# Nanobody design review: a DUF3568 family protein

The target is a DUF3568 family protein from Planctomycetota.

Target sequence: MKTRIIWAALLSTVALAPLGCKTTIVDPVSQSRATYRMGKLTAEEPREIDAVYTASEQAMSELGLKVVQRTKDALQAELVARDAQDKKVSVKLLSITKDTTRVTIDISPVEKAQRIHSAIRDNLGL

Starting nanobody, numbered sequentially like the target: QVQLVESGGGLVQAGGSLRLSCAASGFTDDIISFGWYRQAPGKEREFVAAIFVDGGSTYYADSVKGRFTISRDNAKNTVYLQMNSLKPEDTAVYYCAVQDAGDYGFNDDDRYWGQGTQVTVSS

All structures and binding outcomes here are computed predictions, not measurements.

## Variant 1: I32V+Q99G+G105L

Binder I32, in CDR1, rests against target I96. In CDR3, Q99 hydrogen-bonds to target Q76 and touches L94, while the G105 backbone bonds to target K40. With these mutations, the binder is predicted to underperform the starting design, which remains the reference.

V32 keeps its contact, but G99 and L105 make no lasting ones. The pose shifts, and binder D103 loses its salt bridge to target R37. Weaker CDR3 anchoring is a plausible cause.

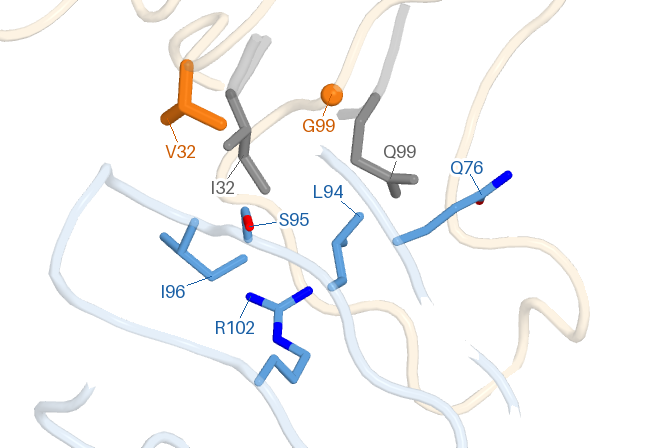
I32V and Q99G near target Q76, L94 and I96, with old side chains gray, new ones orange and target residues blue. Dashes in these pictures mark polar contacts in a single prediction; some don't hold up in repeat predictions, and the text doesn't count them.

## Variant 2: I32D+A50L+Y104K

Binder I32 touches target I96, and A50 in CDR2 touches target L75. CDR3's Y104 lies against target Q76, K92, L93 and L94, hydrogen-bonding to the L93 backbone. This combination sharply reduces predicted binding.

No reliable pose emerges. Charges at two largely nonpolar contacts are probably costly, and leucine may crowd target L75.

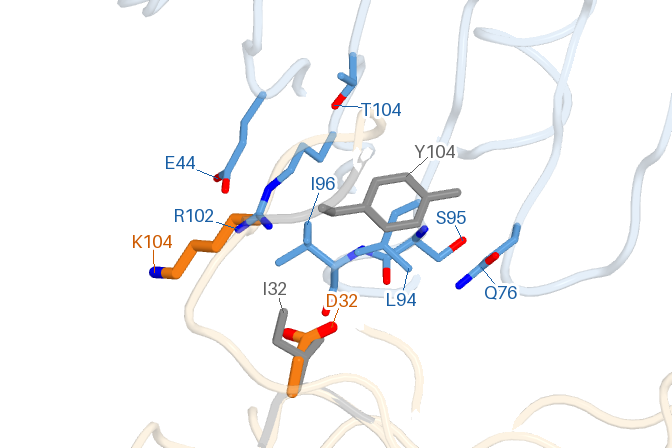
Y104K and I32D laid onto the reference pose, near target Q76, L94 and I96.

## Variant 3: I32V

This mutation shortens the CDR1 side chain that meets target I96. The target is expected to be bound better than by the reference, so this variant becomes the new reference.

V32 still reaches target I96. Binder Q99 trades its hydrogen bond to target Q76 for contact with L75, and the binder's A101 backbone bonds to target R102. The smaller side chain may let CDR3 settle differently. Variant 1's loss therefore probably comes from its CDR3 mutations.

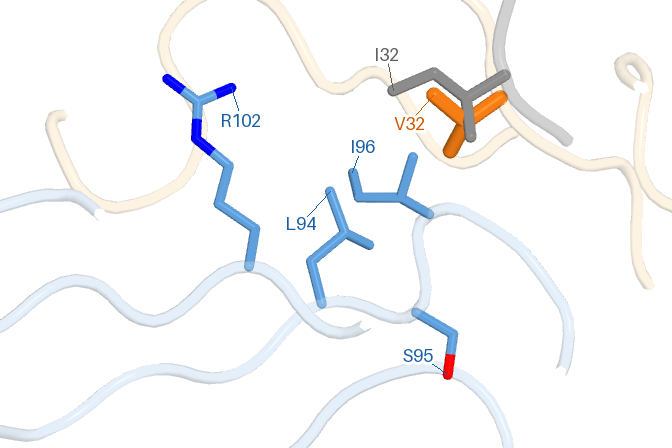
I32V beside target L94, S95, I96 and R102.

## Variant 4: A50I+F52D+A101Q

In CDR2, A50 touches target L75, and F52 spans target L75 and S95 through K98. In CDR3, the A101 backbone bonds to target R102. The mutated binder falls far short of the reference in the prediction.

It has no dependable placement. Replacing a broad aromatic contact with a short, charged side chain is a likely cause, though the other mutations may contribute.

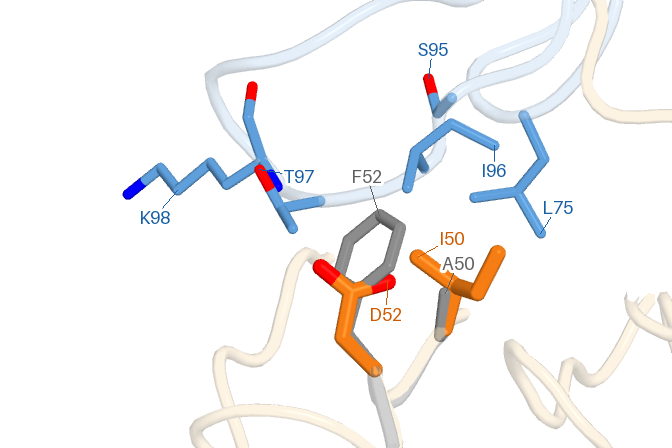
F52D and A50I laid onto the reference pose, near target L75 and S95 through K98.

## Variant 5: F52N+G102D+F106W

Binder F52 covers target L75 and S95 through K98. In CDR3, the G102 backbone bonds to target R102, and F106 leans on target R37 and K40. Together, these mutations greatly weaken modelled binding.

N52 retains only target T97, while D102 and W106 find no stable partner. Binder Y37, F47 and Q99 all lose target L75, suggesting that the hydrophobic cluster around it comes apart.

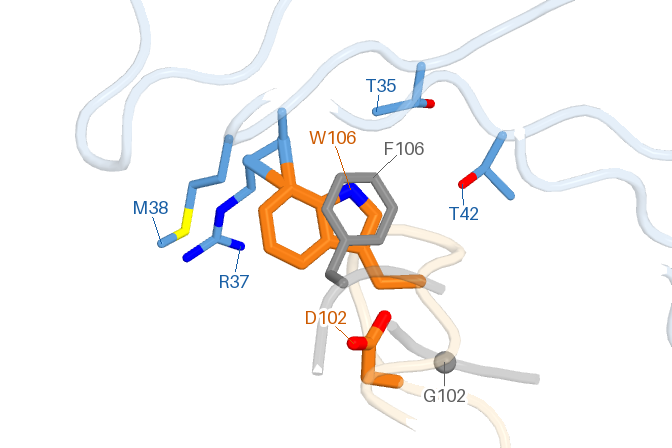
F106W and G102D near target R37, M38 and T42, with the old binder laid onto the new pose.

## Variant 6: G102D+D108G+D110N

All three positions are in CDR3. The G102 backbone bonds to target R102, D108 grazes target K92, and D110 forms a salt bridge with that lysine. The target is predicted to be bound about as well as by the reference, which stays in place.

None of the new residues holds a contact, and framework Y37 loses target D73 and L75. The contacts do not explain this tolerance, but the salt bridge appears dispensable.

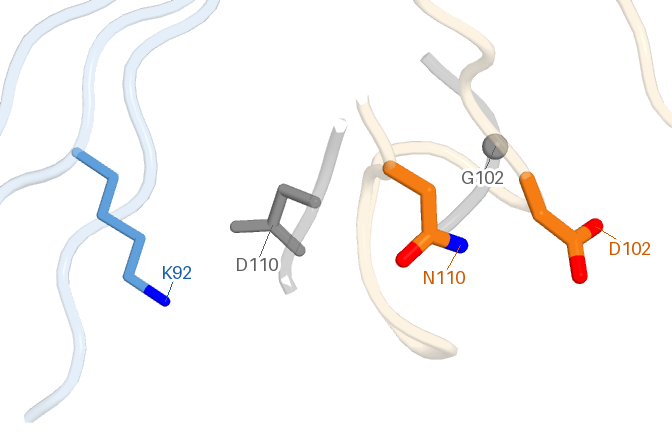
D110N and G102D, with target K92.

## Variant 7: V32L+A50T+Y104M

Binder V32 meets target I96, A50 meets target L75, and Y104 covers target Q76 and K92 through L94. With these substitutions, the binder is predicted to do far worse than the reference.

The complex cannot be modelled with confidence. Methionine is hydrophobic but lacks tyrosine's flat ring and hydroxyl, so it may fit poorly. Extra bulk at binder positions 32 and 50 could also interfere.

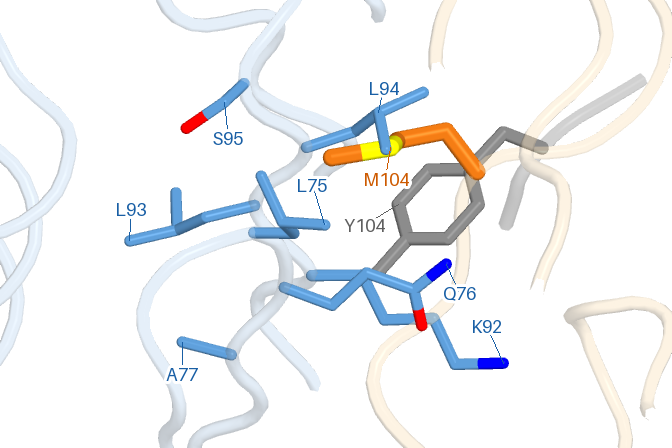
Y104M laid onto the reference pose, near target Q76 and K92 through S95.

## Variant 8: N107A

CDR3's N107 hydrogen-bonds through its backbone to target K92. The mutation lowers predicted binding.

A107 only brushes that lysine, and binder F106 gains contact with target M38. Since the lost bond comes from the backbone, asparagine may act indirectly, supporting the shape of this version of the loop.

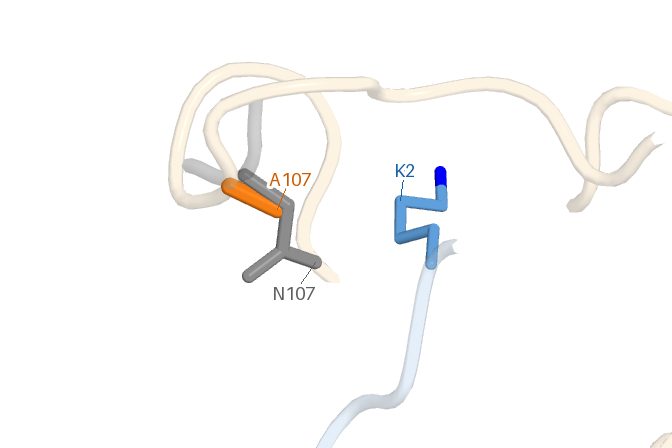
N107A, with target K2.

## Variant 9: Y104H+G105N+F106S

In this CDR3 stretch, Y104 covers target Q76 and K92 through L94, the G105 backbone bonds to target K40, and F106 contacts target R37 and K40. The target is expected to be bound less well than by the reference.

The pose moves. H104 and N105 have no consistent contacts, S106 skims target K40 and K92, and binder N107 loses its backbone bond to K92. The smaller, more polar replacements probably cannot cover the surface that the two large rings do.

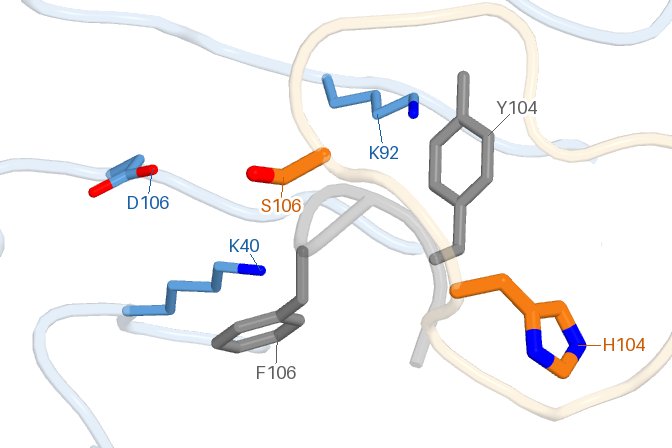
Y104H and F106S near target K40 and K92, with the old binder laid onto the new pose.

## Variant 10: F52P

CDR2's F52 lies across target L75 and S95 through K98. With proline there, the binder is predicted to underperform the reference by a wide margin.

No trustworthy pose remains. This single mutation shows how sensitive the position is, although proline both removes the aromatic ring and constrains the backbone, and either could be responsible.

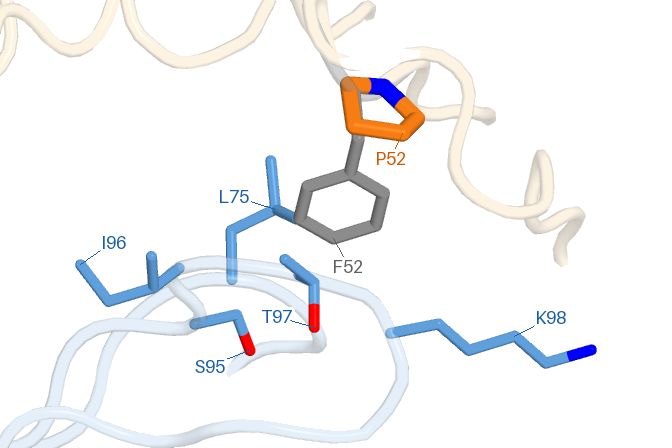
F52P laid onto the reference pose, near target L75 and S95 through K98.

## Variant 11: S33G+G35D+D103L

CDR1's S33 and G35 lie just within reach of target L75, and CDR3's D103 forms a salt bridge with target R37. These mutations cut modelled binding severely.

The binder's position is unresolved. D35 may force a charge against the leucine, while L103 cannot pair with the arginine. Their effects cannot be separated from that of S33G.

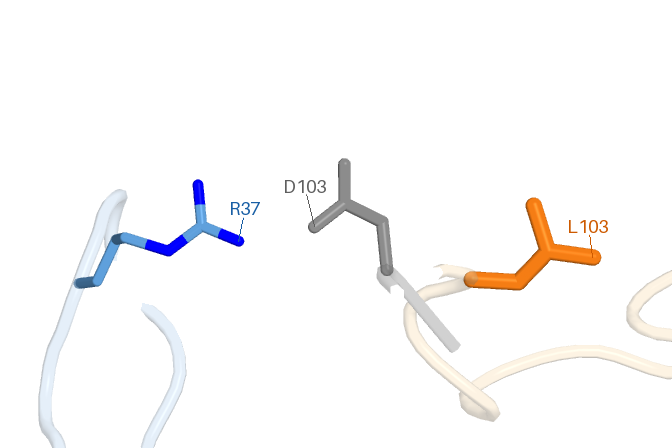
D103L laid onto the reference pose, near target R37.

## Variant 12: Y104V

Binder Y104 covers target Q76 and K92 through L94 and bonds to the L93 backbone. After this mutation, the target is predicted to be bound far worse than by the reference.

The pose shifts and V104 sits against target R102 instead. Binder Y37 and Q99 lose target L75. Valine is probably too small for the tyrosine's patch, and no other mutation compensates.

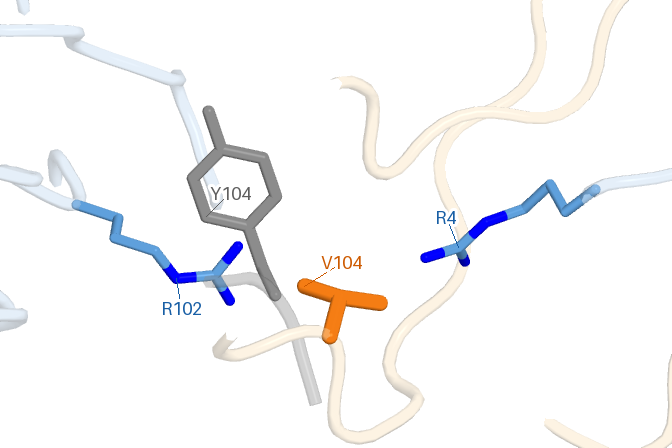
Y104V near target R4 and R102, with the old binder laid onto the new pose.

## Variant 13: Y104D+N107A+D109W

In CDR3, Y104 occupies the patch at target Q76 and K92 through L94, the N107 backbone bonds to target K92, and D109 has no regular partner. The mutated binder is predicted to outperform the reference, and all three mutations carry forward.

W109 now lies on target K92, L93 and L94 and hydrogen-bonds to Q76. D104 lightly contacts target K22, T42 and R102, and A107 grazes target K40. Binder S57 gains a bond to the target K98 backbone, while Y37 loses target D73 and L75.

Tryptophan appears to take over the tyrosine's role, suggesting that the patch wants a large aromatic ring, whichever position supplies it. No variant isolates D109W, however. N107A, unfavorable alone, is accommodated in this rearranged loop.

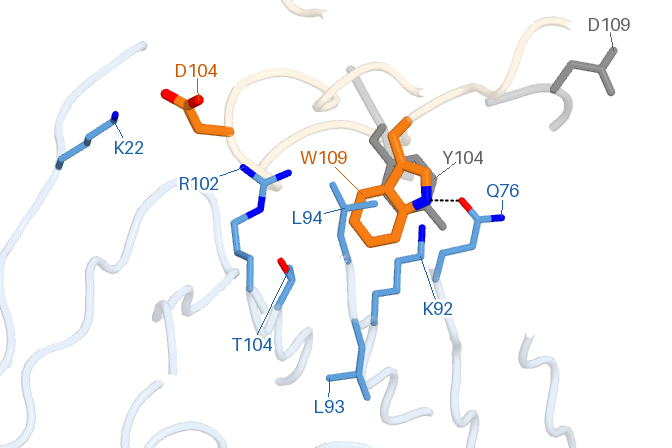
Y104D and D109W near target K22, Q76 and K92 through L94, with the old binder laid onto the new pose.

## Variant 14: F52N+S57G+F106S

In CDR2, F52 covers target L75 and S95 through K98, and S57 bonds to the K98 backbone. CDR3's F106 now contacts target T35, R37, K40 and T42. The combination reduces predicted binding.

N52 touches target I96 and T97 and bonds to the K98 backbone, but it misses L75, as does framework F47. G57 and S106 make only glancing contacts. New hydrogen bonds, including binder Y37's to target D73, apparently do not make up for the lost rings.

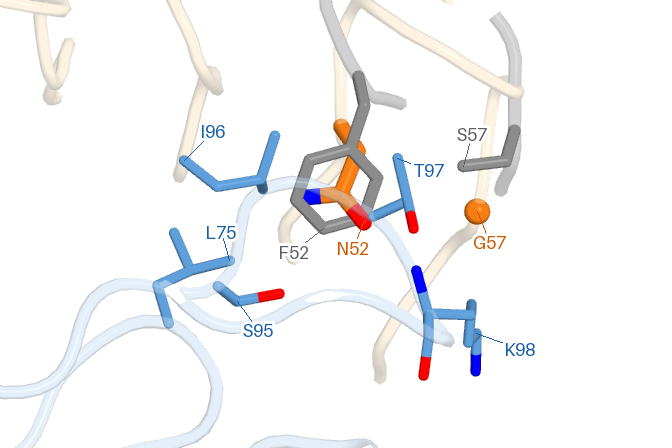
F52N and S57G near target L75 and S95 through K98.

## Variant 15: Q99H+A101L+G105D

In CDR3, Q99 touches target L94, while the A101 and G105 backbones bond to target R102 and T104, respectively. The target is expected to be bound better than by the reference, and the mutations are kept.

H99 contacts target L75 and L94 and hydrogen-bonds to Q76. L101 rests along target R102, and D105 forms a salt bridge with target K22 and a backbone bond to R102. Binder Y37 regains target D73, while binder D103 gives up target R37. Fuller packing and a new charge pair plausibly share the gain.

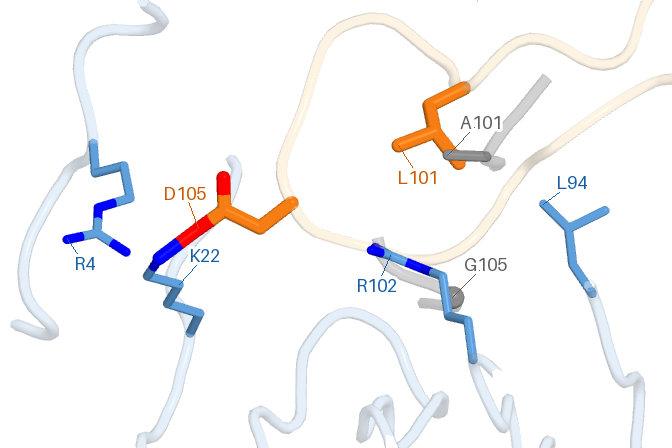
G105D and A101L near target K22, L94 and R102, with the old binder laid onto the new pose.

## What this target wants from a binder

Variant 15 is the best design, carrying I32V+Q99H+A101L+Y104D+G105D+N107A+D109W. It has a confidently modelled interface and is predicted to bind far better than the starting design.

Final sequence: QVQLVESGGGLVQAGGSLRLSCAASGFTDDIVSFGWYRQAPGKEREFVAAIFVDGGSTYYADSVKGRFTISRDNAKNTVYLQMNSLKPEDTAVYYCAVHDLGDDDFADWDRYWGQGTQVTVSS

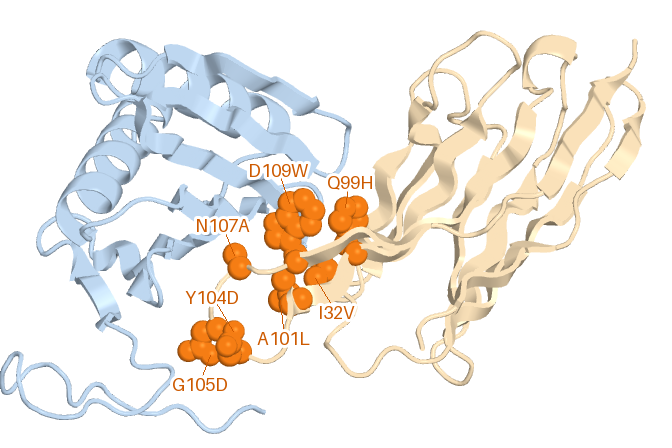
The final complex, with the target pale blue, the binder pale orange and the mutated side chains as orange spheres.

The predictions favor aromatic cover in two places. Binder F52 spans target L75 and S95 through K98, and a large CDR3 ring, first Y104 and finally W109, covers target Q76 and K92 through L94. Binder Y37, F47, A50 and H99 also surround target L75, and valine is preferred to isoleucine at binder position 32, beside target I96.

Around this core, the favored design matches the target's charges. Binder D104, D105 and D108 pair with target R37, K22 and K40, respectively, and binder R111 pairs with target D73. Binder F106 and L101 lie along target R37 and R102. These contacts are not tested individually, and some salt bridges appear replaceable.

The predictions argue against replacing binder F52 with proline or a small polar residue, and against removing the CDR3 ring without supplying another. Larger residues at binder position 50 and charges beside target L75 or I96 also look risky, though that evidence comes only from combined mutations.